The target was bacterial alanine dehydrogenase, or possibly a single domain of it.

Target sequence: MKIGVPKEIKDKENRVALTPAGARALVEAGHEVLVQGGAGLGSGFLDTEYLAAGARSVGVEEAWDAELVLKVKNPSNRNMAI

Starting antibody Fv, with the heavy and light chains each numbered sequentially: VH: EVQLVESGGGLVQPGGSLRLSCAASGFTSRVLIIHWVRQAPGKGLEWVGWILIERGLTDYADSVKGRFTISADTSKNTAYLQMNSLRAEDTAVYYCARLFDEDNYWGQGTLVTVSS VL: DIQMTQSPSSLSASVGDRVTITCRASQDILDVFAWYQQKPGKAPKLLIYSASSLKSGVPSRFSGSGSGTDFTLTISSLQPEDFATYYCQQSHLEPYTFGQGTKVEIK

This is the structural model for those sequences.
């Protein structure tokens, strides 16, 4: 399954929906993990950490065009995609 | 046939406002992200921002953040660029574009001139 | 911001010449990189995406190479319709940025 992790765009949102460790788990389970470049920087995760986990670093379009899109959930988050 | 058509360019004074439109047709993609890219006369290309049409999600270059707003009318498959507090350095041809690997399409552009 | 620096800024060449244009990114952009051709009064036209993938319909005389920070566009045998300005672009990190352009003129 293609799983996308877009960069969070909400003002002052520094979290990311998937860590490099989480990305490794999904890749090992046979999923293709597509992380938007810079998605983890606000949480201190470099793009190279996601690459080392077996994820791909992709643009915003490909991250959103995935079969499943992972988003940070907030009490009023209307941007949840799935 | 895929098409993007910009409109709404013109002459405006500094501090003024102008709204551009980008009509999209022929796209079959479930996810449509439209970018705005501008080119000052005789200069290179500068990315302005994008919108995910179906969800209204946007992001912006720092140079325009707070002054420009990108929006969409999904029923018309049209994106808009609302430009406020315009400055001379905003003078450019404004393109809307789909920038996704093979799925790469540009409109013909619309000229915005900001001059006293 | 990632700066994209093209070389040369302009060149003159004859039909049939091999033309090489380079682009350097100020930091690693993987292969998330494209080449565009632009003619006066027209929108840019994609030639190469993902550093080396030729867009459908683009003549095979165009090729791209590189990854990381150093990228090259090659036109193996320049044709009359290839006189244009060429731009590189990175879309790895926002803001997406373009090179300053390389103008290719007929000798």
């Amino acid at each position: 399954m293609k799983i996308g992790v877009p960069k969070e765009i909400k003002d002052k949102e520094n979290r990311v929906a998937l860590t490099p460790a989480g990305a490794r788990a999904l890749v090992e389970a046979g999923h293709e993990v597509l992380v938007q470049g810079g998605a983890g920087l606000g949480s201190g995760f470099l793009d190279t950490e996601y690459l080392a986990a077996g994820a791909r670093s992709v643009g915003v379009e490909e991250a959103w065009d995935a079969e499943l899109v992972l988003k940070v959930k907030n009490p009023s988050n209307r941007n949840m995609a799935i | 046939e895929v098409q993007l058509v910009e409109s709404g360019g013109g002459l405006v004074q500094p501090g003024g406002s102008l709204r551009l439109s980008c009509a999209a047709s022929g796209f079959t993609s479930r996810v449509l992200i439209i970018h705005w890219v501008r080119q000052a006369p005789g200069k290179g290309l500068e990315w302005v921002g994008w919108i995910l049409i179906e969800r209204g999600l946007t992001d912006y270059a720092d140079s325009v953040k707070g002054r420009f707003t990108i929006s969409a009318d999904t029923s018309k498959n049209t994106a808009y660029l609302q430009m406020n507090s315009l400055r001379a350095e905003d003078t450019a041809v404004y393109y809307c574009a789909r920038l996704f690997d093979e799925d790469n399409y540009w409109g013909q552009g619309t000229l915005v001139t900001v001059s006293s | 911001d990632i700066q994209m620096t093209q070389s040369p800024s302009s060149l003159s060449a004859s039909v049939g010449d091999r033309v090489t244009i380079t682009c350097r990114a100020s930091q690693d952009i993987l292969d998330v990189f494209a080449w565009y051709q632009q003619k006066p009064g027209k929108a840019p036209k994609l030639l190469i995406y993902s550093a080396s993938s030729l867009k459908s319909g683009v003549p095979s005389r165009f090729s791209g190479s590189g990854s990381g920070t150093d990228f090259t566009l090659t036109i193996s045998s320049l044709q009359p319709e290839d006189f244009a300005t060429y731009y590189c672009q990175q879309s790895h990190l926002e803001p997406y940025t373009f090179g300053q352009g390389t103008k290719v003129e007929i000798k």

All structures and changes in binding described here were computed predictions, not measurements.

## Round 1

Replacing heavy phenylalanine 100 to histidine and light histidine 92 to glutamine sent predicted binding sharply up from the starting design. In CDR-H3, His100 kept the old packing on target Glu61 and Glu62 and added a hydrogen bond to target Asp65. In CDR-L3, Gln92 retained the hydrogen bond to target Asp47 and gained one to target Ser57. The backbones of heavy Leu99 and Asp101 also bonded to the two glutamates. Polar side chains plausibly suited this acidic surface, and the pair became the template, the design on which further replacements were made.

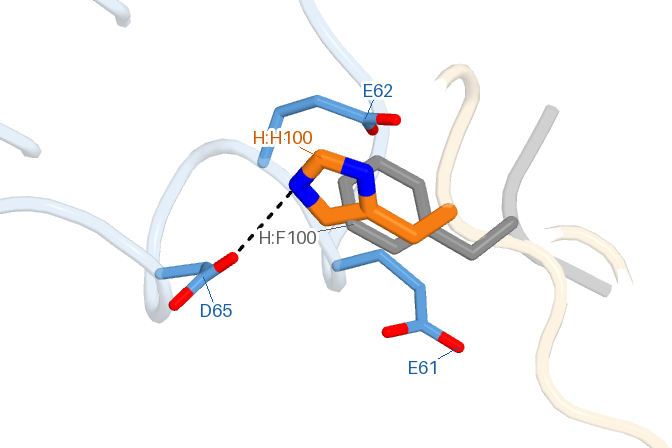
Heavy phenylalanine 100 to histidine beside target Glu61, Glu62 and Asp65, with the old side chain gray, the new one orange and the target blue. The close-ups each come from a single predicted structure, whose polar contacts are dashed; the discussion ignores those that don't recur across predictions.

## Round 2

With heavy leucine 52 to methionine, heavy leucine 57 to tyrosine and light aspartate 31 to serine, modelled binding held steady. Both new CDR-H2 residues packed as the leucines had, Met52 on target Trp64 and Tyr57 on target Ile9 and Trp64. Light Ser31 gave up only a faint contact with target Ser57. The template was kept.

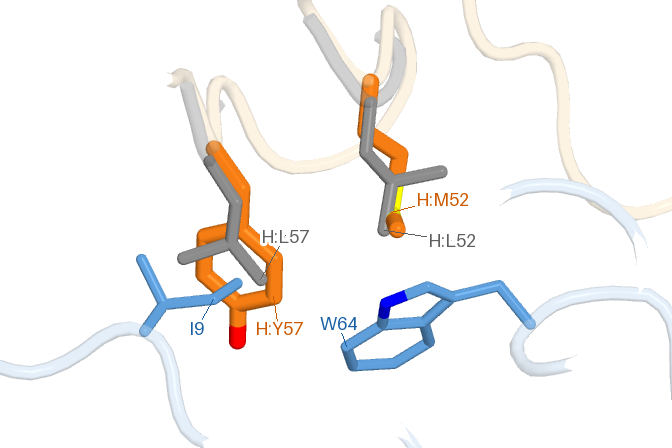
Heavy leucine 52 to methionine and leucine 57 to tyrosine beside target Ile9 and Trp64.

## Round 3

The variant with heavy aspartate 59 to tyrosine and heavy aspartate 101 to leucine appeared a much weaker binder in the model. Tyr59 packed on target Ile9, which the aspartate had only grazed. Leu101 removed a like-charge pairing with target Glu62, but the backbone hydrogen bond there disappeared, as did light Val32's packing on target Ser57 and Val58. These losses may have outweighed the relief of repulsion.

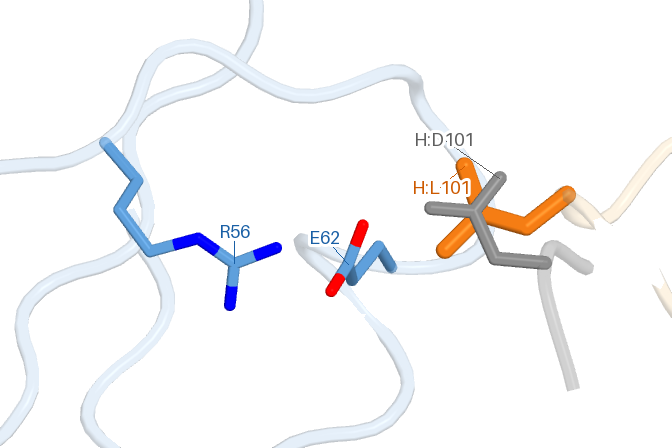
Heavy aspartate 101 to leucine beside target Arg56 and Glu62.

## Round 4

Carrying heavy arginine 98 to proline, the antibody was predicted to bind far more weakly than the template. The salt bridge to target Glu61 vanished, along with the hydrogen bonds from heavy Leu99 to that glutamate and from heavy His100 to target Asp65. Proline probably distorted CDR-H3 as well as removing its complementary charge.

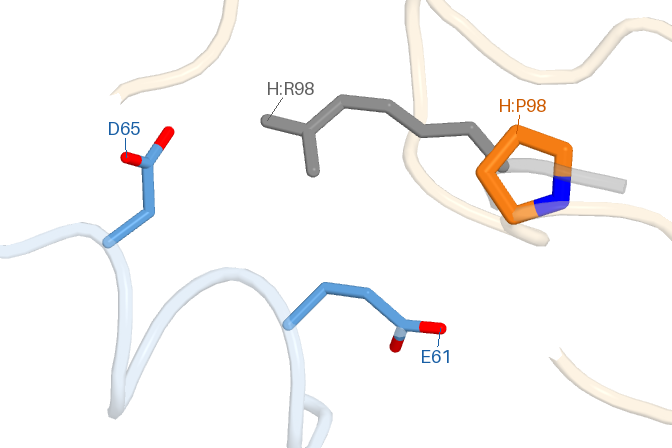
Heavy arginine 98 to proline beside target Glu61 and Asp65.

## Round 5

The antibody bearing heavy arginine 98 to proline, heavy leucine 99 to glutamate and light aspartate 28 to asparagine was expected to engage the target much less tightly. The complex could not be modelled reliably, leaving the new contacts unknown. Proline had already been costly alone, and heavy Glu99 may have added repulsion near target Glu61.

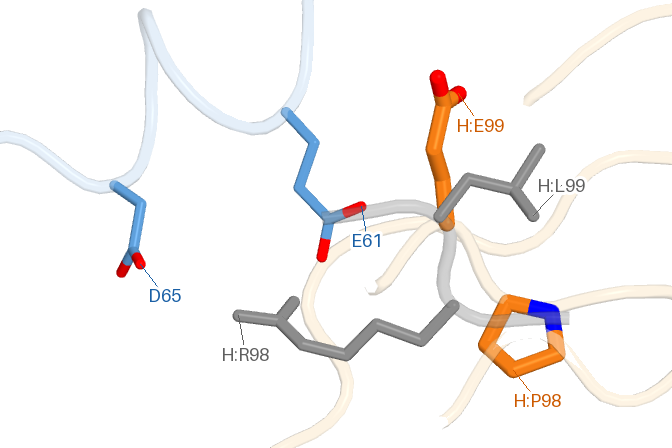
Heavy leucine 99 to glutamate and arginine 98 to proline with target Glu61 and Asp65.

## Round 6

Light serine 91 to lysine raised predicted binding. The serine had only brushed target Val58 and Gly59, whereas lysine packed on Gly59 and formed a salt bridge with target Glu62. Heavy His100 also gained a backbone hydrogen bond to target Glu61. A long, positive side chain apparently let CDR-L3 reach the acidic helix, and this variant became the template.

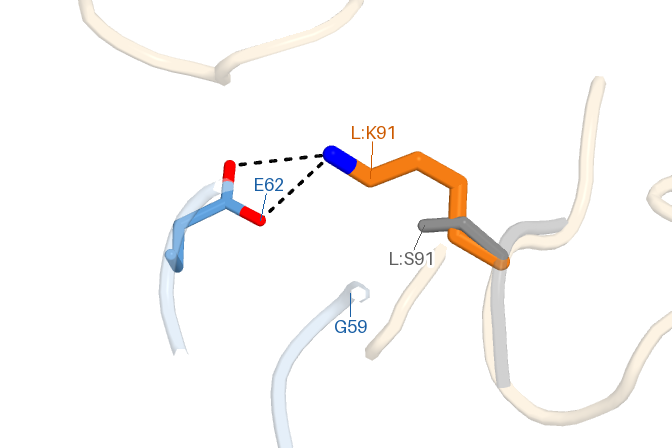
Light serine 91 to lysine beside target Gly59 and Glu62.

## Round 7

When heavy leucine 99 to phenylalanine, heavy aspartate 101 to serine and light leucine 30 to arginine were tried, modelled binding dropped steeply. Phe99 and Ser101 preserved their backbone hydrogen bonds, Ser101 added another bond to target Glu62, and light Arg30 packed on target Leu51 and Ser57, previously just grazed. However, backbone-mediated bonds from heavy His100 to target Glu61 and light Tyr96 to target Val60 were lost. The interface may have shifted, though no single replacement could be blamed.

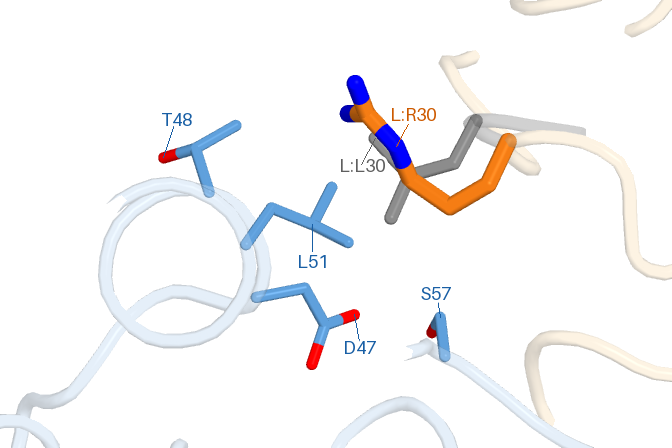
Light leucine 30 to arginine beside target Asp47, Thr48, Leu51 and Ser57.

## Round 8

Heavy arginine 55 to leucine, light leucine 30 to phenylalanine and light serine 50 to arginine gave a seemingly stronger binder in the model. Heavy Leu55 still packed on target Trp64. In CDR-L1, Phe30 turned glancing contacts into packing on target Asp47, Thr48 and Leu51. In CDR-L2, Arg50 reached target Arg56 and packed against it despite their like charges. The extra packing may have explained the gain, and all three replacements entered the template together.

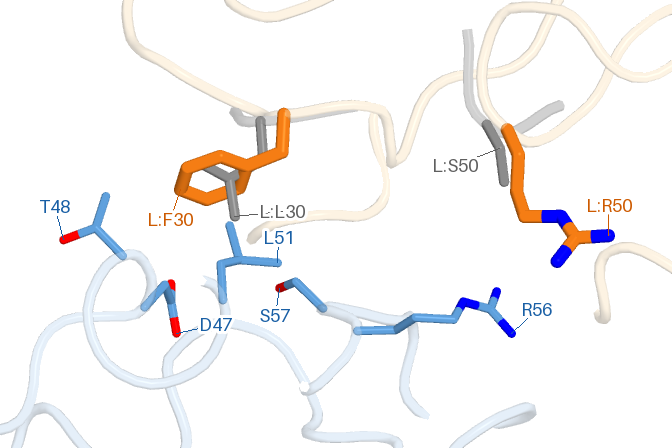
Light leucine 30 to phenylalanine and serine 50 to arginine beside target Asp47, Thr48, Leu51, Arg56 and Ser57.

## Round 9

Carrying heavy leucine 57 to phenylalanine and heavy aspartate 59 to asparagine, the antibody was predicted to bind about as well as the template. Phe57 kept the packing on target Ile9 and Trp64 and extended it to target Lys71, while Asn59 lost a marginal contact with Ile9. Leucine apparently covered this patch adequately, and the template stood.

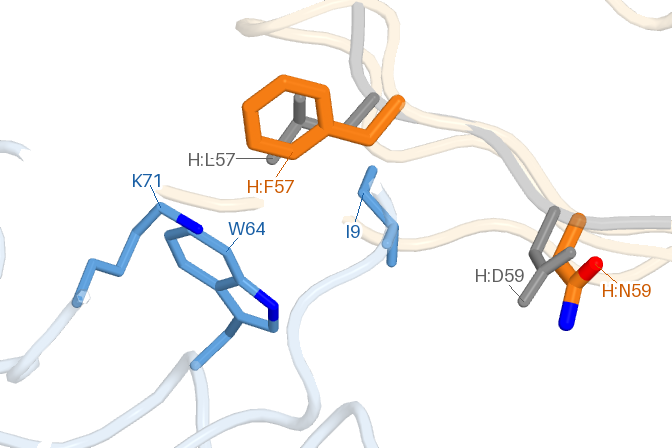
Heavy leucine 57 to phenylalanine and aspartate 59 to asparagine beside target Ile9, Trp64 and Lys71.

## Round 10

The antibody bearing heavy leucine 57 to tryptophan, light phenylalanine 30 to valine and light aspartate 31 to tyrosine engaged the target less tightly in the prediction. Heavy Trp57 added packing on target Lys71, light Val30 exchanged target Thr48 for Ser57, and light Tyr31 scarcely reached target Leu51. Light Lys91 switched its salt bridge from target Glu62 to Glu61, and the hydrogen bonds lost in round 7 disappeared again, suggesting a similar disturbance.

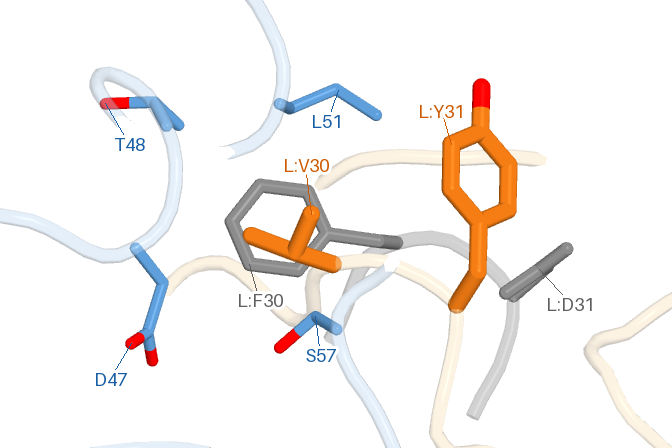
Light phenylalanine 30 to valine and aspartate 31 to tyrosine beside target Asp47, Thr48, Leu51 and Ser57.

## Round 11

Heavy leucine 55 to isoleucine with light phenylalanine 30 to alanine brought predicted binding down. Heavy Ile55 only skimmed target Trp64, and light Ala30 retained just a trace of the phenylalanine's contacts, at target Leu51. Reduced packing at either site could have been responsible.

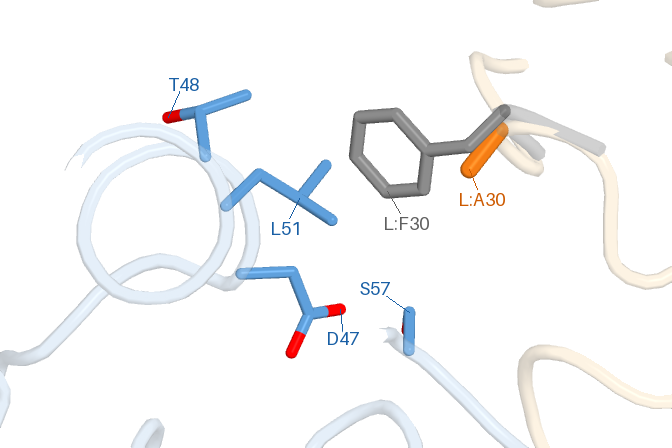
Light phenylalanine 30 to alanine beside target Asp47, Thr48, Leu51 and Ser57.

## Round 12

On trying light aspartate 31 to glutamate, modelled binding stayed level. The faint contact with target Ser57 lapsed, as in round 2, so it probably contributed little. The template remained unchanged.

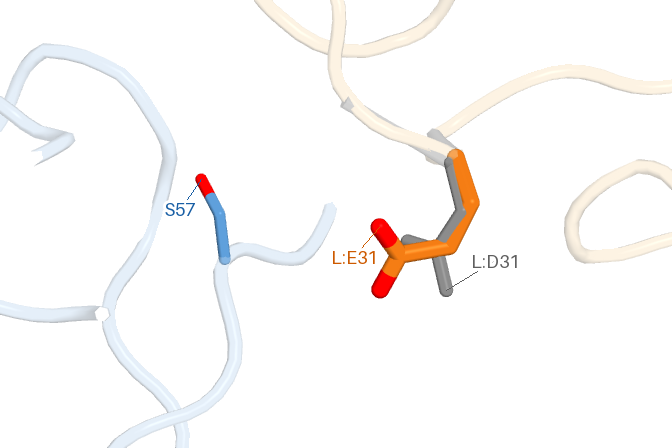
Light aspartate 31 to glutamate beside target Ser57.

## Round 13

The heavy leucine 55 to valine variant seemed no different as a binder in the model, and was not adopted. The shorter valine lost the packing on target Trp64, implying that this contact was dispensable and that light Ala30 was the likelier cause of the decline in round 11.

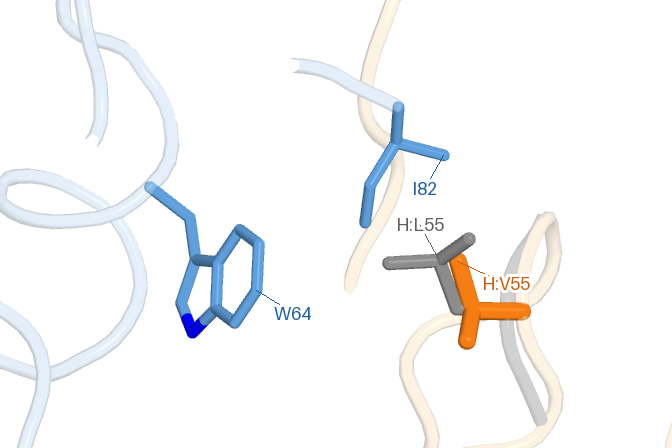
Heavy leucine 55 to valine with target Trp64 and Ile82.

## Round 14

Carrying heavy leucine 57 to phenylalanine and heavy arginine 98 to isoleucine, the antibody was predicted to be a weaker binder than the template. Phe57 packed as leucine had, but Ile98 could not form the salt bridge to target Glu61, and heavy His100 lost its backbone bond there. Since the variant containing Phe57 had been neutral in round 9, the missing arginine was the more probable cause.

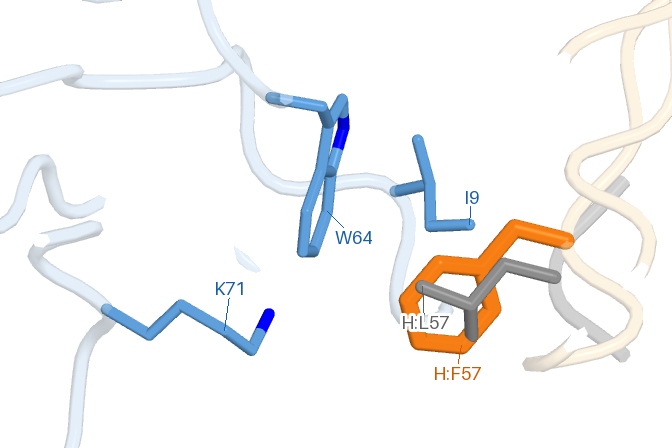
Heavy leucine 57 to phenylalanine beside target Ile9, Trp64 and Lys71.

## Round 15

The antibody bearing heavy threonine 58 to asparagine and light phenylalanine 30 to leucine was expected to engage the target about as tightly as the template, which was retained. Heavy Asn58 grazed target Ile9 as threonine had. Light Leu30 made only slight contact with target Asp47, Thr48, Leu51 and Ser57, so the phenylalanine's closer packing was apparently not essential.

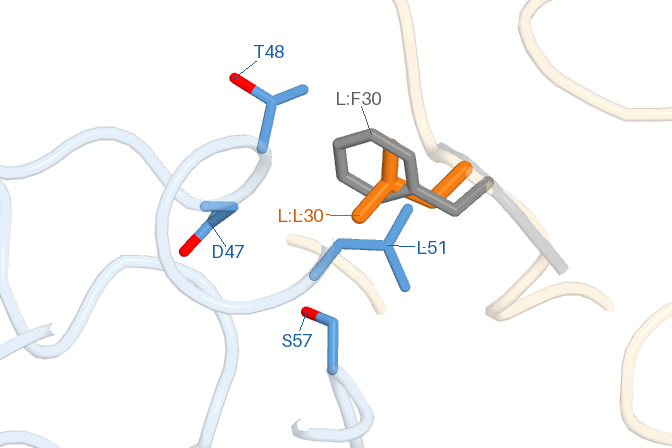
Light phenylalanine 30 to leucine beside target Asp47, Thr48, Leu51 and Ser57.

## The preferences of the target

The best design was the template from round 8, predicted to bind far better than the start. It had gained heavy Leu55 and His100, and light Phe30, Arg50, Lys91 and Gln92.

Final sequence: VH: EVQLVESGGGLVQPGGSLRLSCAASGFTSRVLIIHWVRQAPGKGLEWVGWILIELGLTDYADSVKGRFTISADTSKNTAYLQMNSLRAEDTAVYYCARLHDEDNYWGQGTLVTVSS VL: DIQMTQSPSSLSASVGDRVTITCRASQDIFDVFAWYQQKPGKAPKLLIYRASSLKSGVPSRFSGSGSGTDFTLTISSLQPEDFATYYCQQKQLEPYTFGQGTKVEIK

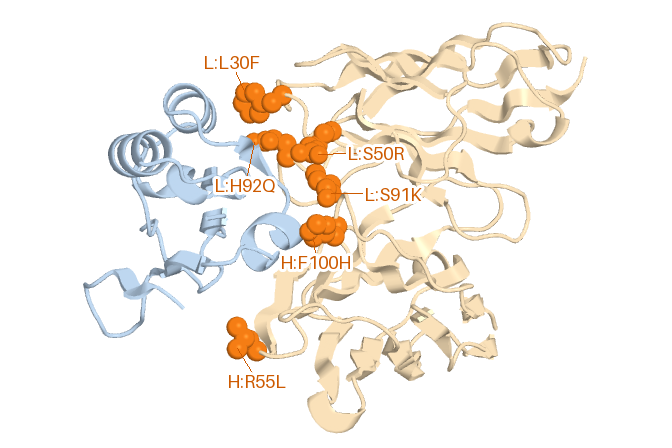
The final complex, with the target pale blue, the antibody pale orange and the changed side chains as orange spheres.

Above all, the predictions favored positive and hydrogen-bonding side chains against target Glu61, Glu62 and Asp65. Heavy Arg98 and light Lys91 supplied salt bridges, supported by heavy His35, His100 and the CDR-H3 backbone, while light Gln92 bonded to target Asp47 and Ser57. Target Ile9, Val60 and Trp64 were covered by hydrophobic residues, notably heavy Ile33, Trp50, Leu52 and Leu57, and aromatics at heavy 57 showed no advantage. Light 30 appeared to prefer phenylalanine or leucine, whereas heavy 55 and light 31 tolerated modest changes.

The predictions disfavored removing heavy Arg98, especially for proline. Designs with a small residue at light 30 or without heavy Asp101 also fared worse, although neither change was tested alone. New peripheral contacts generally did not compensate for lost bonds around the target's acidic helix.